# Antibody mutations at an interface with ribosomal protein bS16

The target was small ribosomal subunit protein bS16 from Spirochaetota: MVKIRLKRFGTKKRPYYRIVVAESRNPRDGRVLDEVGLYHPIEKDPEKQIVVKEEQVREWLKRGAQPSETVKRLLNKKNITVK

The starting antibody Fv, with heavy (HC) and light (LC) chains each numbered sequentially, was: VH: QVQLQESGPGLVAPSQSLSITCTVSGFSLDEYMLNWVRQPPGKGLEWLGMIDLEDVATYNSALKSRLSISKDNSKSQVFLKMNSLHTDDTARYYCARLDDGISFYWGQGTTLTVSS VL: DIVLTQSPASLSASVGETVTITCRASGNIYKALAWYQQKQGKSPQLLVYYASSLADGVPSRFSGSGSGTQYSLKINSLQPEDFGSYYCQHGLELPFTFGGGTKLEIK

Modelled complex:
């Protein structure tokens, strides 16, 4: 099963995430199939806070990729509606 | 303060292997990802790879078969190893901290010359 | 991989002039772009991140702009210390890549 999830990229004090497409089942070293965005939770500027490659994300959703609850919320904020 | 200091052999013969060490201070390798970048004399910058907080490395695909990046958080060190050296590998090698998710804070760099 | 194309490759200008360096990406990088200055014999230094945010301590005569695939670094009223090389770099996805650089020389 293919999922769209956050991967931590920043520091403990200033977390930065990448939005990634990866195989599910929590493999020991999760294999990233694609990188589709960035998330900076403490950033105040909306254009810097959430970056989404919209076309790529829509294609992965069409192919059945399952976003995490957090990713769903981020996508909805960017007007990429997920159920 | 924050420092990144690269050290390496300086001069290496072709076909040999090199190891360059980046020693960091002023921050923890538990908190920041480290990148390697090189710059041949008089030329531009080339990203070589990155090691993440979980010790997983990603490499420049053109060089992947010859590169290895590892680290030792307890020694505050990140290592770059490169096999099968060519004269084209002559460059200044930098380690660089990923600061805000997209940009780098650079070390001083160390020069590698690959020559017979 | 995203290819960054800088122009011009070299530029001659006088102190007091205003110059603009451009960086074109092969695909949308959503403002995930940094600009660096490198003086001869030194390491690169961050000038701008996220296309338009000035790094701490960088003079206000530097400014970055752009979106999508087109980005610019503008230097108003050049000073003697501004001569050197400039690089753009994207951080949207791995691998990170750099533009080919722009040498800014005194006329």
């Amino acid at each position: 099963m293919v999922k769209i999830r956050l991967k931590r990229f920043g520091t403990k004090k200033r977390p930065y995430y990448r939005i990634v497409v990866a195989e599910s089942r929590n493999p020991r070293d999760g294999r990233v199939l694609d990188e589709v965005g960035l998330y900076h939770p403490i950033e105040k500027d909306p254009e810097k806070q959430i970056v989404v490659k919209e076309e790529q994300v829509r294609e992965w959703l069409k192919r059945g990729a399952q976003p995490s609850e957090t990713v769903k919320r981020l996508l909805n904020k960017k007007n990429i509606t997920v159920k | 303060q924050v420092q990144l200091q690269e050290s390496g052999p300086g001069l290496v013969a072709p076909s040999q292997s090199l190891s360059i060490t980046c020693t960091v201070s002023g921050f923890s390798l538990d908190e920041y990802m480290l990148n390697w970048v090189r710059q041949p004399p008089g030329k531009g910058l080339e990203w070589l790879g990155m090691i993440d907080l979980e010790d997983v490395a990603t490499y420049n695909s053109a060089l992947k078969s010859r590169l290895s990046i590892s680290k030792d958080n307890s020694k505050s060190q990140v290592f770059l190893k490169m096999n099968s050296l060519h004269t084209d590998d002559t460059a200044r090698y930098y380690c660089a901290r990923l600061d805000d998710g997209i940009s780098f804070y650079w070390g001083q760099g160390t020069t590698l010359t690959v020559s017979s | 991989d995203i290819v960054l194309t800088q122009s011009p490759a070299s530029l001659s200008a006088s102190v007091g002039e205003t110059v603009t360096i451009t960086c074109r990406a092969s695909g949308n990088i959503y403002k995930a772009l940094a600009w660096y200055q490198q003086k001869q014999g030194k390491s690169p230094q961050l000038l701008v991140y996220y296309a338009s945010s000035l790094a701490d301590g960088v003079p206000s005569r530097f400014s970055g702009s752009g979106s999508g695939t087109q980005y610019s670094l503008k230097i108003n009223s050049l000073q003697p210390e501004d001569f050197g090389s400039y690089y753009c770099q994207h951080g949207l996805e791995l691998p990170f890549t750099f533009g080919g650089g722009t040498k800014l020389e005194i006329k």

Nothing was measured in the laboratory; every structure and every outcome came from a model's predictions.

## Design 1: HC D100F and LC Y30D/L92F

HC D100F with LC Y30D/L92F was predicted to be severely damaging, and the starting antibody remained the lead. In that antibody, HC Asp100 lay against target Tyr16, and LC Tyr30 covered target Val51 and Lys53. LC Leu92 also touched Lys53, while its backbone hydrogen-bonded to target Arg18.

The mutant could not be placed reliably on the target. Two new phenyl rings may have crowded the interface, or aspartate may have been a poor cover for valine, but the effects could not be separated.

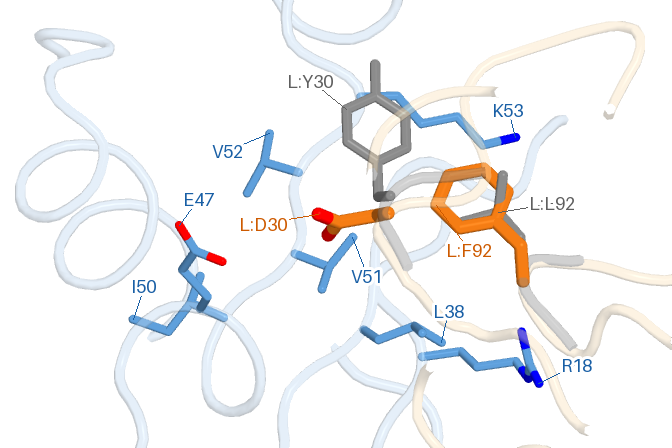
LC L92F and Y30D, laid onto the earlier pose, are shown near target Arg18, Val51 and Lys53, with old side chains in gray, new ones in orange and target residues in blue. Only one of the repeated predictions is pictured each time, with dashes for its possible hydrogen bonds; the text goes by what most predictions agree on, which may be fewer bonds.

## Design 2: HC Y32D

The mutation HC Y32D was predicted to be neutral and was not retained. Aspartate at this CDR-H1 position touched target Thr11, as tyrosine had, which suggested that the contact did not require a ring. Nearby, HC Glu31 gained a backbone hydrogen bond to target Arg8, while HC Asp52 and Leu53 settled against target Lys7 and Arg8, respectively. These additions brought no evident advantage.

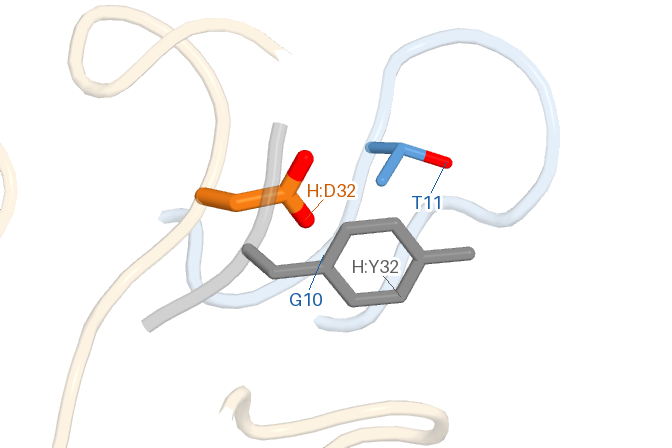
HC Y32D is shown beside target Gly10 and Thr11.

## Design 3: LC S53T

The model tolerated LC S53T without favoring it, so serine stayed. Both residues hydrogen-bonded to target Lys48 from CDR-L2. Threonine preserves the hydroxyl group of serine, and its extra methyl group apparently found nothing useful to do.

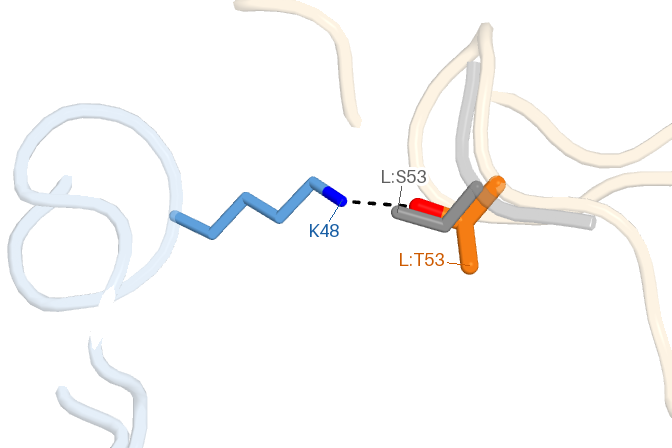
LC S53T is shown with target Lys48.

## Design 4: LC Y30T/Y50V/F96V

With LC Y30T/Y50V/F96V, the antibody was far less likely to bind, by the model, and the lead was unchanged. Each mutation replaced an aromatic ring with a short, branched side chain. LC Tyr30 had covered target Val51 and Lys53, and LC Phe96 had rested against target Arg18. LC Tyr50 had contacted target His40 and Lys48, hydrogen-bonding to the histidine.

No dependable complex emerged. Aromatic rings offer broad surfaces to the long side chains of lysine and arginine, and losing three at once probably removed too much contact area.

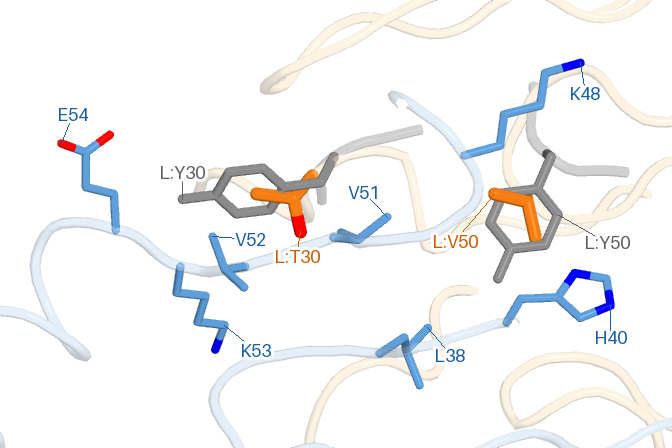
LC Y30T and Y50V are shown with target residues including His40, Lys48, Val51 and Lys53.

## Design 5: HC G101I

HC G101I was expected to enhance affinity, and this design became the current lead. Glycine at this CDR-H3 position had offered only a backbone hydrogen bond to target Arg18. Isoleucine preserved that bond and added side-chain contacts with target Tyr16, Arg18 and Leu38.

Because the mutation was made alone, the predicted gain could be assigned to it. The likely explanation was that a branched hydrocarbon filled space over an aromatic and aliphatic patch that glycine had left uncovered.

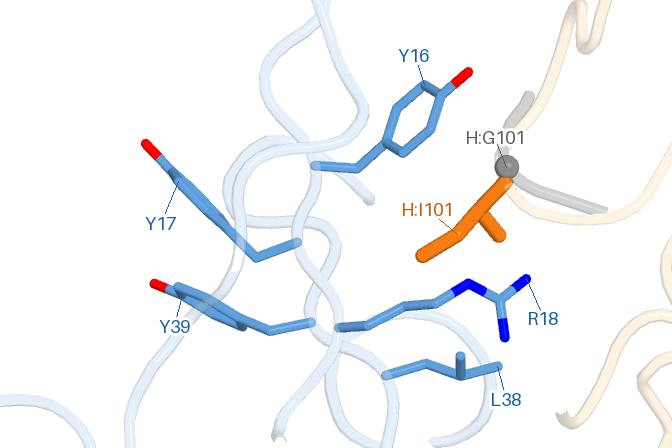
HC G101I is shown among target residues including Tyr16, Arg18 and Leu38.

## Design 6: HC D100A/I102Q and LC S53Y

The modelled interface deteriorated sharply with HC D100A/I102Q and LC S53Y, and all three were discarded. In the current lead, the backbone of HC Asp100 hydrogen-bonded to target Tyr16, HC Ile102 grazed target Arg18 and Leu38, and LC Ser53 hydrogen-bonded to target Lys48.

The mutant's position was too uncertain to read contacts from. Tyrosine may have been too long for a site that accepted serine and threonine, or changes on both sides of HC Ile101 may have disturbed its loop.

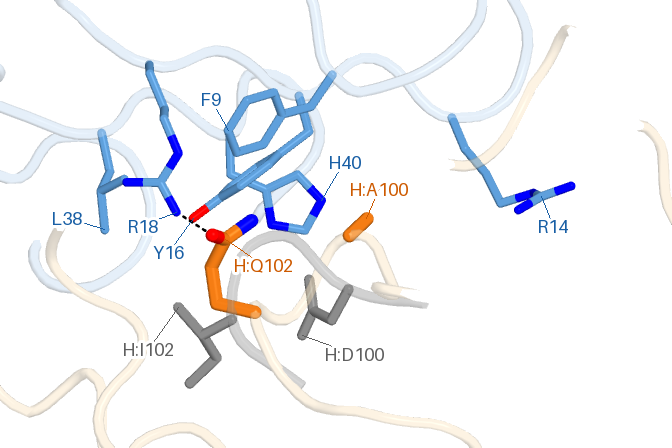
HC I102Q and D100A are shown near target residues including Tyr16, Arg18 and Leu38.

## Design 7: HC M33A/L53D/T58E

The combination HC M33A/L53D/T58E was predicted to be beneficial and was carried forward as the new lead. In CDR-H2, HC Leu53 had only skimmed target Arg8 and Gly10. Aspartate instead formed a salt bridge with Arg8, touched target Thr11 and hydrogen-bonded to the backbone of target Lys12. HC Thr58 had lacked a stable partner, whereas glutamate paired with both Lys7 and Arg18 of the target. HC Ala33 kept only light contact with target Phe9, against which methionine had rested, and brushed Thr11.

Neighboring contacts shifted too. HC Glu54 engaged target Arg8 and Lys12, and HC Glu31 exchanged packing against Thr11 for a backbone hydrogen bond. HC Asp52 lost its salt bridge to Lys7, and HC Ile101 its hydrogen bond to Arg18. Matching an acidic loop to a basic surface plausibly outweighed these losses, although no mutation was tested alone.

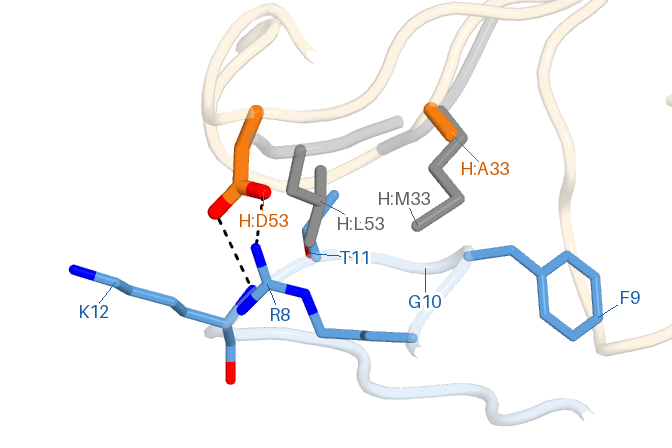
HC L53D and M33A are shown along target Arg8 to Lys12, with the old binder laid onto the new pose.

## Design 8: HC D53E and LC G91S/L94W

HC D53E together with LC G91S/L94W was expected to reduce affinity greatly, leaving design 7 as the current lead. HC Asp53 had engaged target Arg8, Thr11 and Lys12. In CDR-L3, LC Gly91 had been in slight contact with target Leu38, while LC Leu94 lay against target Arg18 and made a backbone hydrogen bond to target Glu35.

The model found no convincing arrangement for the mutant. All three replacements were larger, so crowding was a reasonable suspicion. Glutamate conserved the charge, but its extra methylene could have moved the carboxylate out of register.

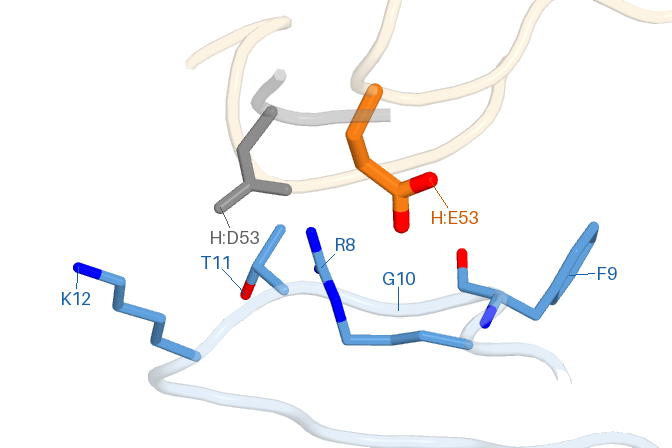
HC D53E is shown beside the target segment from Arg8 to Lys12.

## Design 9: HC D30E/Y32W and LC Y30L

HC D30E/Y32W with LC Y30L was predicted to be deleterious and was set aside. HC Glu30 lost the faint contacts that aspartate had made with target Thr11 and Lys13. HC Trp32 lay against target Arg14, as tyrosine had in the current lead. LC Leu30 preserved contact with target Val51 and Lys53 and also reached Val52.

Elsewhere, HC Glu31 gained a salt bridge to Arg14, and HC Asp100 gained backbone hydrogen bonds to target Tyr16 and His40. However, HC Ile101 lost its packing against His40, and LC Tyr50 its packing against target Glu47. This mixture did not clearly explain the decline.

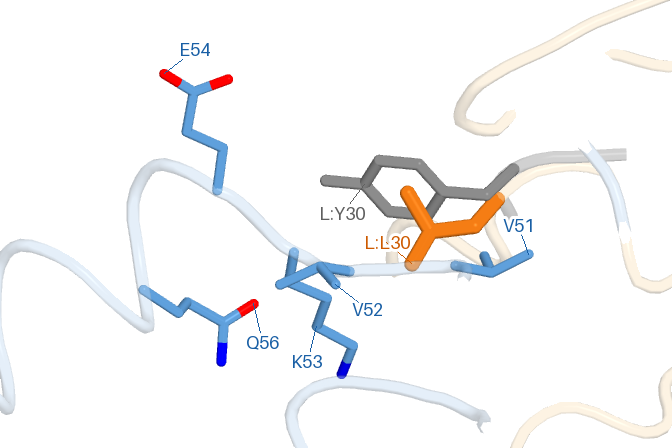
LC Y30L is shown with target residues including Val51, Val52 and Lys53.

## Design 10: HC D53W

On its own, HC D53W was predicted to be highly damaging, and aspartate was kept. No credible bound structure was obtained. Tryptophan could not reproduce the salt bridge to target Arg8, and it brought a bulky indole to the spot where a small carboxylate had met the backbone of target Lys12.

Leucine had been compatible with a modelled complex in earlier designs, so lost charge was probably not the whole explanation. Size seemed to matter as well.

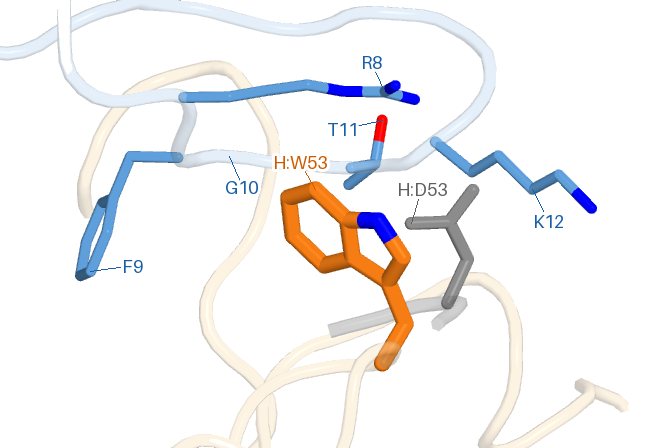
HC D53W is shown against target Arg8, Phe9, Gly10, Thr11 and Lys12.

## Design 11: HC E54Y and LC Y30E

By the model, HC E54Y with LC Y30E made binding less likely, and neither mutation was adopted. HC Glu54 had formed salt bridges with target Arg8 and Lys12, whereas tyrosine merely leaned against Arg8. LC Glu30 touched target Val51, Val52 and Lys53 but made no salt bridge with the lysine.

LC Leu92 and Leu94 picked up contacts with target Leu38 and Phe9, respectively, while LC Glu93 came close to the like-charged target Asp34. Lost ion pairs and new repulsion offered a plausible account, though removing the ring of LC Tyr30 may also have contributed.

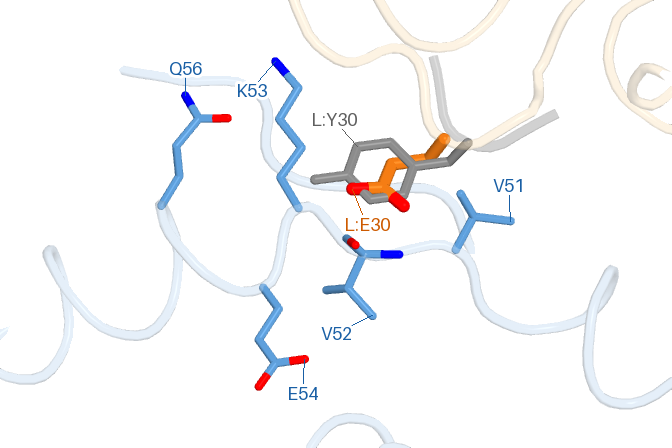
LC Y30E is shown near target residues including Val51, Val52 and Lys53.

## Design 12: HC D100G and LC S52D/F96W

The modelled interface improved with HC D100G and LC S52D/F96W, which together gave the next lead. LC Phe96 had by then only grazed target Phe9, and the larger tryptophan made fuller contact with it. HC Asp100 had lightly touched target Tyr16 and His40; glycine retained only the slight contact with Tyr16. Neither serine nor aspartate at LC position 52 had a steady target partner.

Better aromatic packing was the most visible change. Glycine may also have eased the CDR-H3 backbone in a way that alanine and phenylalanine could not, but neither idea was tested separately.

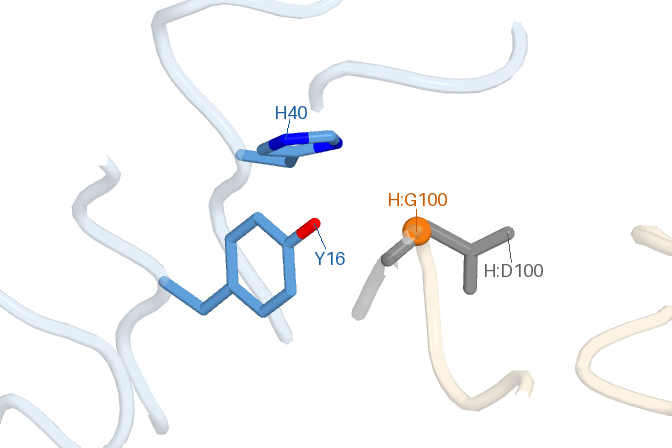
HC D100G is shown with target Tyr16 and His40.

## Design 13: HC E54D/D99Y and LC Y49F

A reduction in affinity was expected for HC E54D/D99Y with LC Y49F, so design 12 remained the current lead. HC Asp54 maintained both salt bridges to target Arg8 and Lys12 but lost the packing that the longer glutamate had made against Lys12. HC Asp99 had made backbone hydrogen bonds to target Arg14 and Tyr16, and these disappeared with tyrosine. In the framework, LC Phe49 gave up a marginal contact with target Lys48.

A new hydrogen bond from HC Tyr32 to Arg14 did not compensate. The loss at HC position 99 suggested that a side-chain change had displaced the backbone.

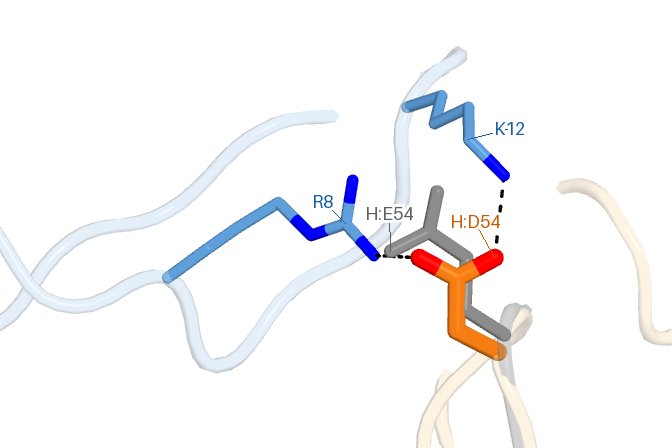
HC E54D is shown with target Arg8 and Lys12.

## Design 14: HC F104L and LC A32V

The pair HC F104L and LC A32V was predicted to be advantageous, and both mutations entered the lead. In CDR-L1, LC Ala32 had scarcely reached target Leu38, whereas valine nestled against both Leu38 and Val51. HC position 104 had no stable target contact before or after, and HC Glu31 gained contact with target Lys13.

Two added methyl groups on a hydrophobic patch provided the simplest explanation, although an indirect effect of HC Leu104 could not be excluded.

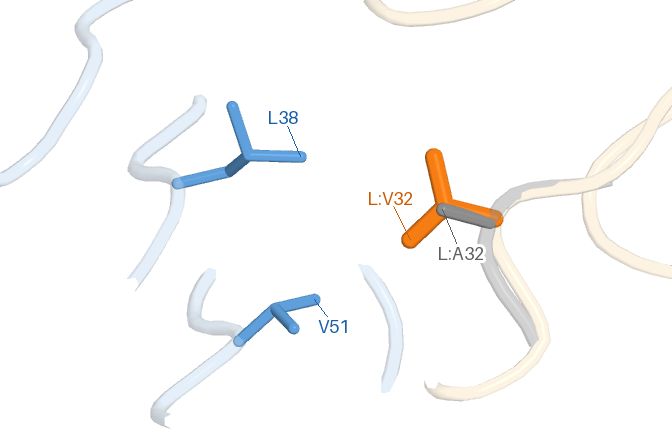
LC A32V is shown with target Leu38 and Val51.

## Design 15: HC D52P/L98F

HC D52P/L98F left predicted affinity essentially unchanged and was not carried forward. HC Asp52, by then paired with target Arg8, gave way to a proline lying against target Phe9 and Gly10. HC Phe98 contacted target Phe9 and Tyr16, as leucine had.

HC Asp30 gained a backbone hydrogen bond to target Thr11 and a contact with target Lys13. Meanwhile, HC Asp53 lost its contacts with Thr11 and the backbone of target Lys12, and HC Glu54 lost its salt bridge to Arg8. The gains and losses appeared to cancel.

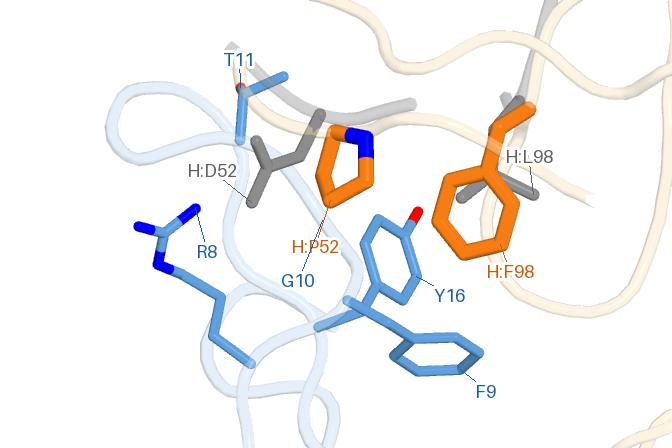
HC D52P and L98F are shown near target Arg8 to Thr11 and Tyr16.

## The resulting antibody

Design 14 was the best overall, with a confidently modelled interface and a large predicted improvement over the start. It carried HC M33A/L53D/T58E/D100G/G101I/F104L and LC A32V/S52D/F96W.

Its sequence was: VH: QVQLQESGPGLVAPSQSLSITCTVSGFSLDEYALNWVRQPPGKGLEWLGMIDDEDVAEYNSALKSRLSISKDNSKSQVFLKMNSLHTDDTARYYCARLDGIISLYWGQGTTLTVSS VL: DIVLTQSPASLSASVGETVTITCRASGNIYKVLAWYQQKQGKSPQLLVYYADSLADGVPSRFSGSGSGTQYSLKINSLQPEDFGSYYCQHGLELPWTFGGGTKLEIK

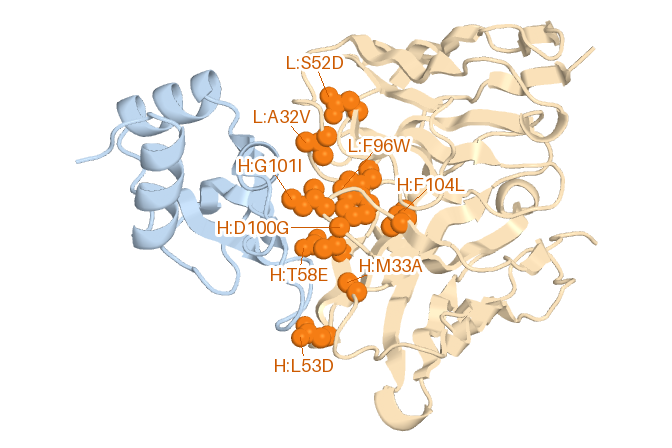
The whole final complex is shown with the target in pale blue, the binder in pale orange and side chains that differ from the start as orange spheres.

## What the predictions favored against bS16

The predictions favored an acidic CDR-H2 facing the target's basic residues. HC Asp52, Asp53 and Glu54 gathered around target Arg8, with Glu54 also reaching Lys12, while HC Glu58 paired with target Lys7 and Arg18. Further salt bridges joined HC Glu31 to target Lys13 and LC Glu93 to target Lys53.

The nonpolar patches suited hydrophobic side chains of fitting size. HC Ile101, the only gain shown by a single mutation, covered target Tyr16, Leu38 and His40, and LC Val32 met target Leu38 and Val51. HC Met50, HC Leu98 and LC Trp96 surrounded target Phe9. Backbone hydrogen bonds from HC Asp99 and Gly100 to target Tyr16, and a small hydroxyl-bearing residue at LC position 53 facing target Lys48, added polar support.

The clearest thing to avoid was bulk at HC position 53. Every design that replaced LC Tyr30, LC Tyr50, HC Glu54 or HC Asp99 also fared worse in the model, though always with other mutations present. Extra contacts alone did not ensure a predicted gain; the model generally preferred filling unused space and pairing charges while preserving the light chain's aromatic contacts.